The starting design is a 77-residue helical minibinder that lays helices 1 and 3 against a mostly helical face of a bacterial GAF domain-containing protein.

Starting design: MELSGEEREERERAAMVREARLDFPLVFARMLDAIARGDKSFTFSEEDERIIERAGRLIGAELISSVVRDLLDKIRR

Target: MPKNSSSDMTDPLDSQIATLCGRVEALVPGCRAGVCIASADHTKLERSVFPNLPPTFQQAIKELPMGPPYIGCCTAAMQGNQIITVHDLEKESRFSDLFIATCLSHGIRSLRSRPVYGRAEAAIGTFVMGYGEPSDDQRFDLPYIDFAADAVGAMLQRELDRTRGPLSSH

Folding the sequences together gives this model.
């Protein structure tokens, strides 16, 4: 195998996030967890990390449109600064058919997207947790899931501080 | 318009809560890693203990202690 493809990132941050998501999955049987990270200007999805969904899912997410008439769950959660929960994607009508089909074709039937924050009020991304069947709020309302999302925010904030903190950008 | 002394103190407390929400989850993440590695000898540093105590005061003592206890139990199994 080639040692470093452009999609495999030598970036320790993506590795830390992937490890955390895998740890959540180990504690919560049946879930798949991942993170979507917004660009600094909040105009596009800069990266996503879903360590235990197939490469076809990662590719499909990168090909989703980023704005109207497309409506996706992660963008809605970030723009609305709110948790978005979908108990059953087969019954969902808030989001574009393309988003729904992408999730369903990869075995995701219910999900929650939670905005991720650092020190600023604007979301830096979302933490996403999904199941292969319809789910109620109890399968998402777990305190350690909220701390996992906060951990992603902390990881992202520490990287921002390291690269942009006291030093002015040019 | 001037901020009262009370308003300034409230903003400082909110900032401390935000910092606790950025510090404690990193301890939480290290505990998850210890579970996955089977590291039954995991221990808190002095800094970890300070972060946990502060998170208990600022975020919620029952919530923080229950999460920490649950994860320690999983580590020790």

All structures here are predicted, and the binding outcomes are computed from their interfaces rather than measured.

Binder F24, F28, L63, I64 and V67 gather around target F147. Along helix 1, P25 rests on target D150 and A151, while L22 and L26 meet target A154. L32 lies across target R23 and L27. Binder E19, R21 and D33 form salt bridges with target R119, D150 and R23, respectively. Each step makes swaps in the current lead, the best design so far. Residues belong to the binder unless marked as the target's.

After F24→K, A29→E and D33→A, predicted binding deteriorates sharply. F24 lay against target F147, A29 grazed target L20 and A151, and D33 paired with target R23. The variant cannot be placed reliably. Putting charges beside nonpolar surface while removing a salt bridge is a plausible cause.

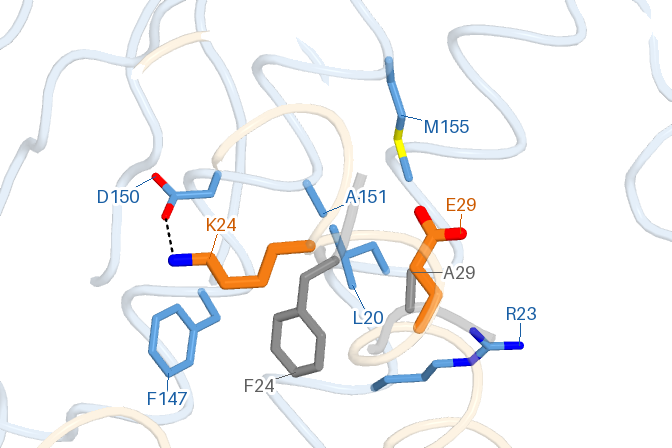
A29→E and F24→K near target L20, F147 and A151, with old side chains gray, new ones orange and target residues blue. Throughout, dashed lines are the polar contacts of just the one model drawn; some don't hold up in repeat predictions, and the text doesn't count them.

Modelled binding by the P25→L, F28→T and V67→Y variant trails the current lead's by a wide margin, and no dependable pose emerges. Threonine probably cannot replace the F28 ring across target Y144, F147 and A148. The larger residues at 25 and 67 may also crowd target A151 and F147.

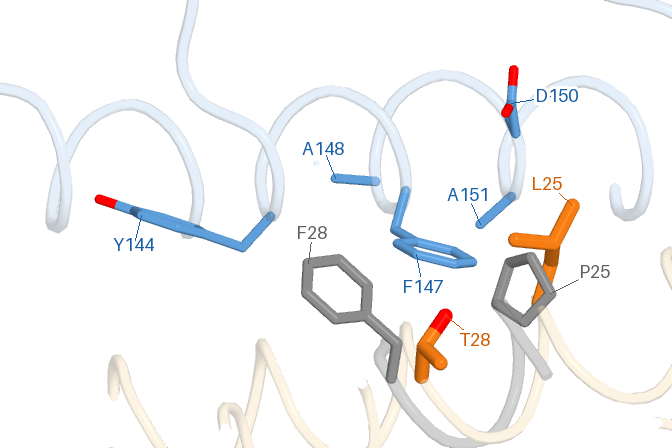
P25→L and F28→T beside target Y144, F147, D150 and A151.

The pair R21→K and L32→A is predicted to reduce affinity greatly, leaving the binder's position uncertain. Lysine retains the charge that R21 offered target D150, whereas alanine removes most of the side chain that covered target R23 and L27. That makes L32→A the likelier culprit, though it is not isolated.

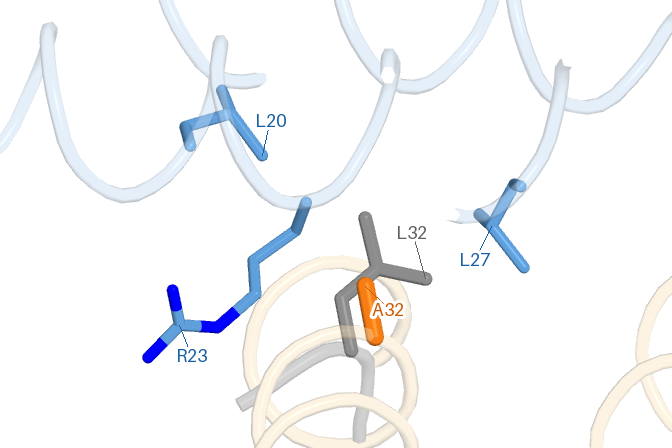
L32→A with target L20, R23 and L27.

In computed binding, L22→K with L26→D is a major setback. Both leucines touched target A154, with L22 also reaching the target loop at G118 and R119, and L26 reaching target R158. The new contacts are unresolved, but charged groups are costly to bury against a small nonpolar residue.

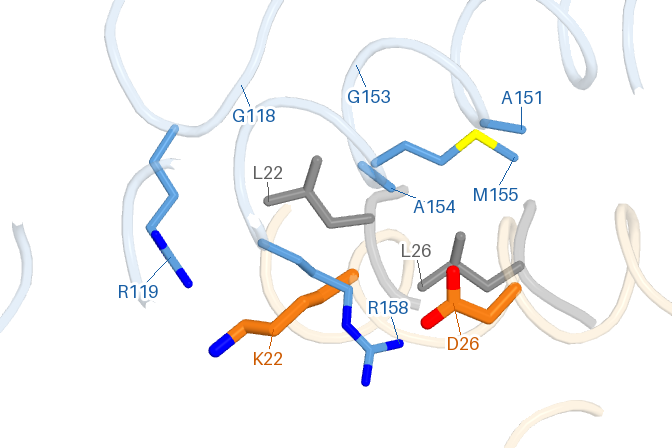
L22→K and L26→D, overlaid on the earlier pose, near target R119, A154 and R158.

The L32→K and V67→A variant loses much of its predicted affinity and finds no clear seat. Lysine would bring a positive charge to where leucine lay against target R23, and alanine may fall short of target F147, which valine touched.

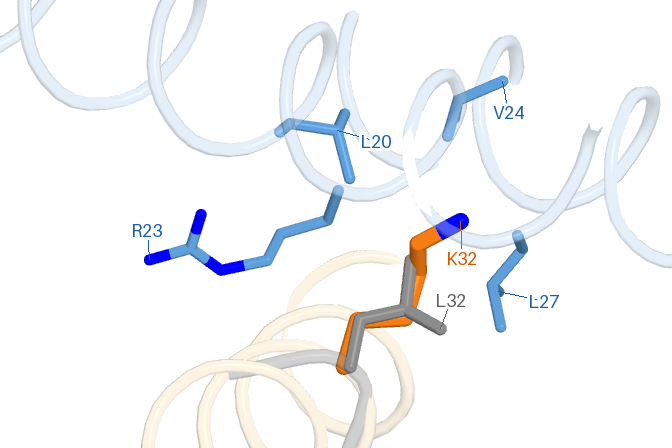
L32→K, overlaid on the earlier pose, near target R23 and L27.

When P25→K, F28→D and L63→P are modelled, the complex is strongly destabilized, with no trustworthy arrangement to inspect. Aspartate replaces a ring nestled among target Y144, F147 and A148, and proline may distort helix 3 where L63 met target F147. Any attraction between K25 and target D150 apparently fails to compensate.

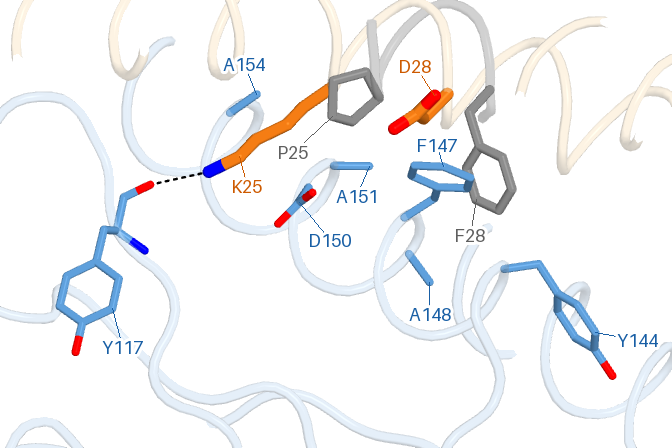
P25→K and F28→D among target Y144, F147, D150 and A151.

Following F24→Q and A36→M, computed binding deteriorates severely. M36 keeps alanine's contact with target R23 and adds target A26 and L27, but Q24 only skims target F147, where phenylalanine sat firmly. Elsewhere, E19 and L22 gain target R158 as L26 loses it, R21 loses its salt bridge, and F28 leaves target Y144. The new contacts seem a poor trade for the aromatic packing.

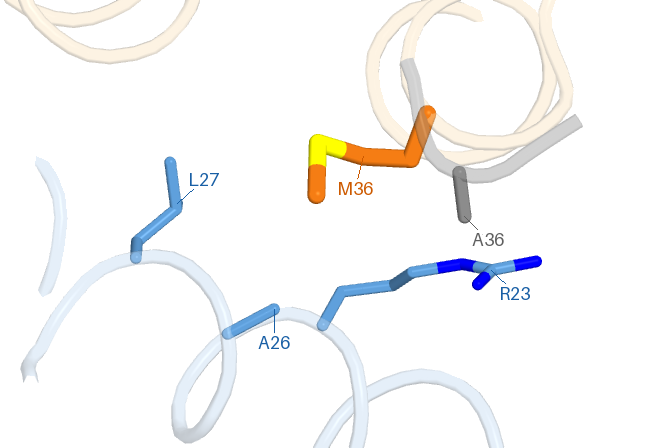
A36→M against target R23, A26 and L27.

With E19→Y, R21→L and A36→S, predicted binding falls far behind the current lead's. The swaps remove the charges that paired with target R119 and D150, and add a hydroxyl where alanine touched target R23. Lost electrostatic pairing may be responsible, but the pose is too uncertain to tell.

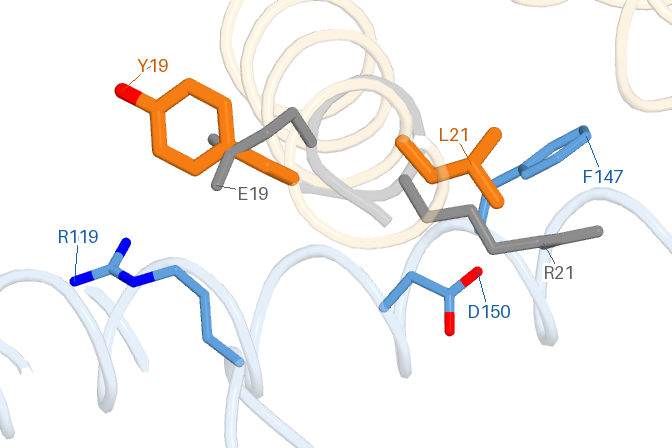
E19→Y and R21→L near target R119, F147 and D150.

Together, I64→V and V67→I are expected to reduce affinity substantially. The shorter V64 nearly loses target F147, while I67 keeps that contact and adds target P143. D70 gains a hydrogen bond to target Y144, and L71 settles against the same ring. These gains do not rescue the variant, suggesting that the exact fit around target F147 matters.

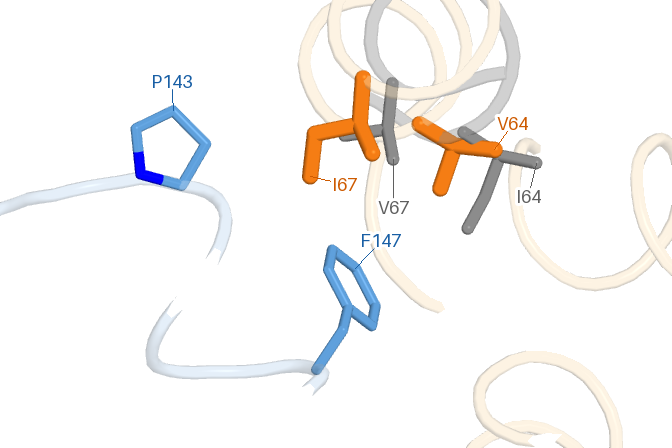
V67→I and I64→V beside target P143 and F147.

For predicted binding, the combination M16→E, R21→K and R37→N is an improvement, and it becomes the current lead. Position 16 has no lasting target contact before or after. K21 gives up the salt bridge and merely brushes target D150, while N37 begins to graze target R23. D70 gains a hydrogen bond to target Y144. Removing a positive charge near target R23 may help, but no single swap can be credited.

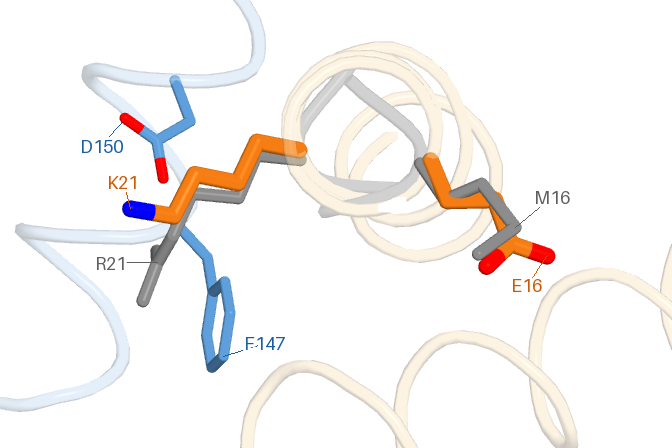
R21→K and M16→E, with target F147 and D150.

The R18→S, L26→M and L71→A variant loses a great deal of modelled affinity. M26 retains target A154 and R158 and adds target M155, while S18 drops a faint contact with target R119. A71 no longer reaches target Y144, and the D70 hydrogen bond disappears too. Loosening helix 3 from that tyrosine is a reasonable explanation.

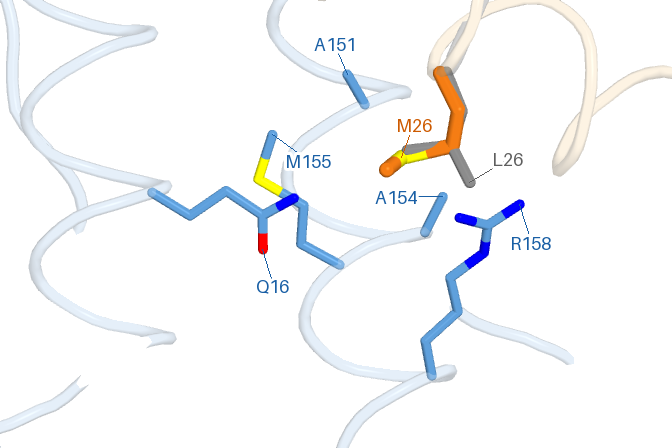
L26→M near target A154, M155 and R158.

Modelling K21→I, L32→N and L63→M gives a much less stable complex with no well-defined pose. Isoleucine removes the charge near target D150, and methionine puts a more flexible chain beside target F147. Asparagine is short and polar, so it probably cannot reproduce leucine's fit over target R23 and L27.

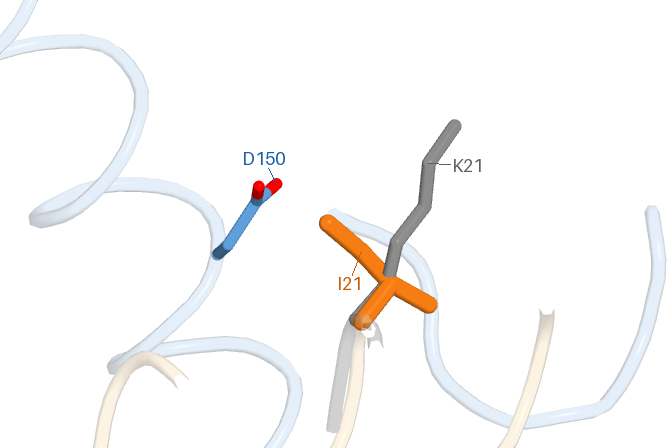
K21→I, overlaid on the earlier pose, beside target D150.

After S4→T and E53→A, predicted binding remains comparable, and the swaps are not carried forward. Position 4 is in a loop and position 53 in helix 2. Neither engages the target steadily in either design, which fits the neutral result.

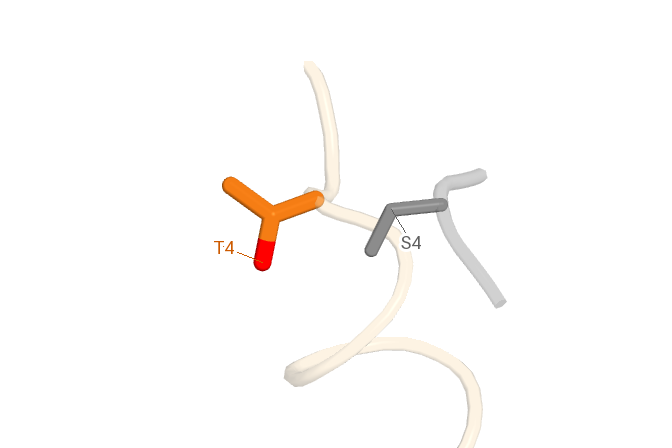
S4→T, with the old binder overlaid on the new pose and no target residue close enough to draw.

Computed binding by the P25→G and V27→L variant far surpasses that of the current lead, which it replaces. Proline pressed on target D150 and A151, whereas glycine only lightly touches them and target F147. Binder position 27 stays off the interface. Meanwhile, K21 closes onto target D150 and L22 gains target G153. Removing proline may relax helix 1 and let it sit closer, although an indirect effect of V27→L cannot be excluded.

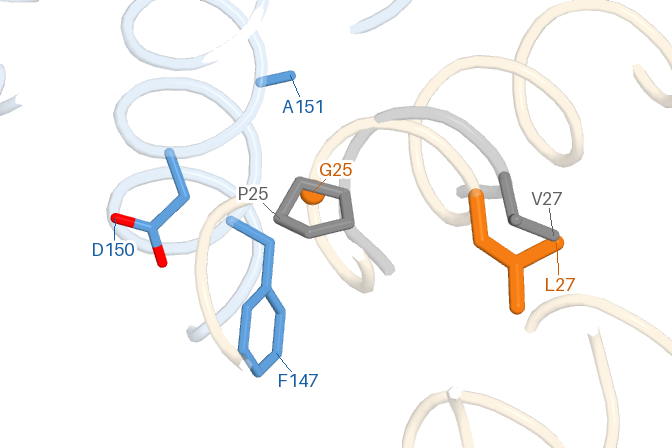
P25→G and V27→L, with target F147, D150 and A151.

The set G25→I, L32→M and D70→N is predicted to cut affinity steeply, and no convincing placement is found. Branched isoleucine may obstruct the approach to target D150 and A151. The other swaps alter the side chain lying on target R23 and L27 and the hydrogen-bond partner of target Y144, so blame may be shared.

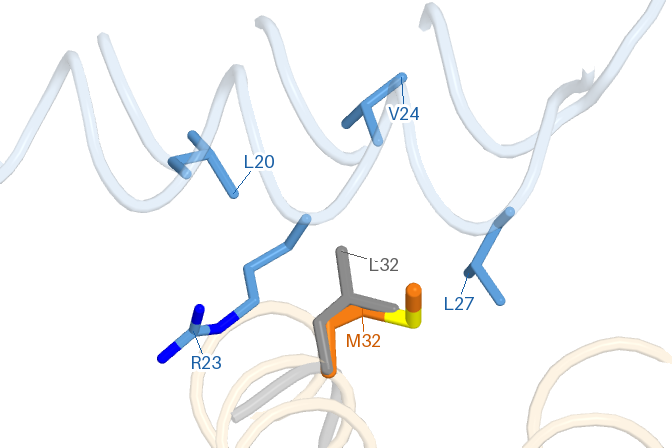
L32→M, overlaid on the earlier pose, near target L20, R23 and L27.

In modelled binding, the combination L26→M, L32→F and I64→V is a step backward. M26 preserves the contacts with target A154 and R158, and F32 adds target L20 to those leucine made. V64 again slips away from target F147. Both variants carrying I64→V fare worse, which points to a useful role for isoleucine without proving it.

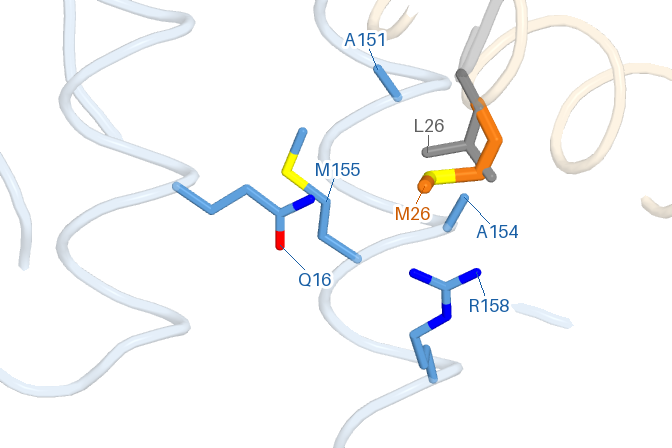
L26→M among target A151, A154, M155 and R158.

The K21→R and N37→E variant keeps about the same predicted affinity, so the current lead stands. R21 turns lysine's contact with target D150 into a salt bridge, and E37 does likewise for asparagine's faint contact with target R23. However, R21 also approaches the positive target R114. That repulsion, or the cost of stripping water from charged groups, may offset the gains.

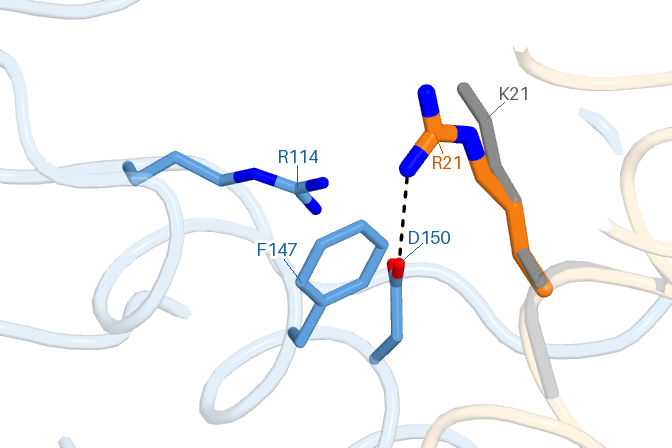
K21→R near target R114, F147 and D150.

When L22→Y, L26→F and D33→A are modelled, the complex is destabilized. Y22 keeps target A154 but exchanges target G118 and G153 for target R119 and Q157. F26 adds target M155 to leucine's contacts, while A33 loses the salt bridge to target R23. Either the missing charge pair or a poorer fit of the rings could explain the decline.

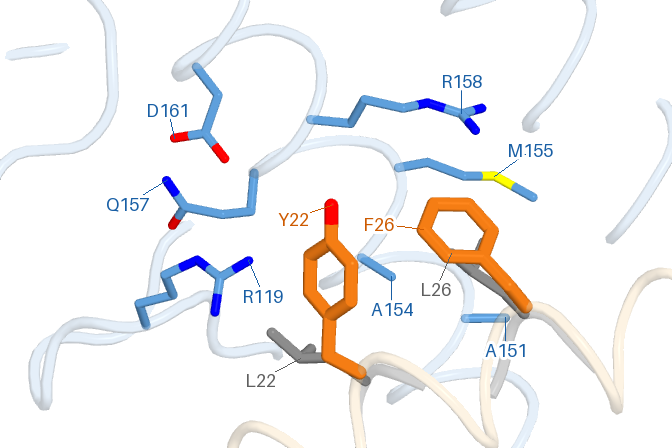
L22→Y and L26→F near target R119, A154, M155, Q157 and R158.

The best design overall carries M16→E, R21→K, P25→G, V27→L and R37→N. It is predicted to bind far better than the starting design, and its interface is modelled with confidence.

Final design: MELSGEEREERERAAEVREAKLDFGLLFARMLDAIANGDKSFTFSEEDERIIERAGRLIGAELISSVVRDLLDKIRR

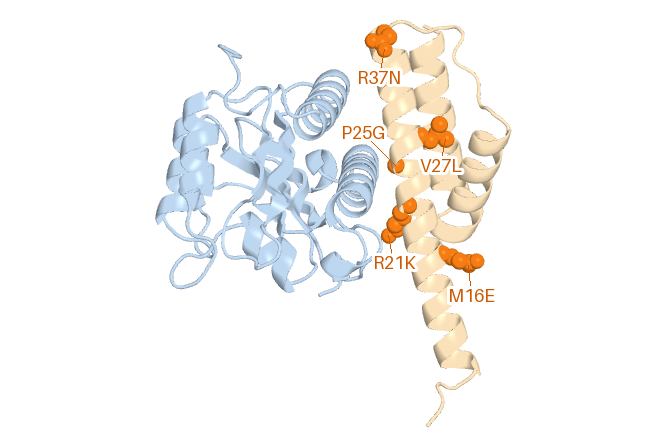
The whole final complex, with the target pale blue, the binder pale orange and side chains that differ from the start as orange spheres.

For this target, the predictions favor a closely fitted hydrophobic cluster around target F147: aromatic F24 and F28, with aliphatic L63, I64 and V67. Beside it, they favor a hydrogen-bond acceptor at 70 and leucine at 71 for target Y144. Along helix 1, the preferred pattern has leucines at 22 and 26 over target A154, tiny glycine at 25, and leucine at 32 across target R23 and L27. Around these, the best design keeps acidic D33 and small A36 against target R23, basic K21 against target D150, and K74 against target L27.

Because the swaps come in groups, each positional preference is an inference. Taken together, the predictions argue against polar or charged residues in the hydrophobic patches, bulk at 25, shorter side chains facing target F147 or Y144, and removal of the D33 charge. They favor preserving the close fit over simply adding contacts or salt bridges.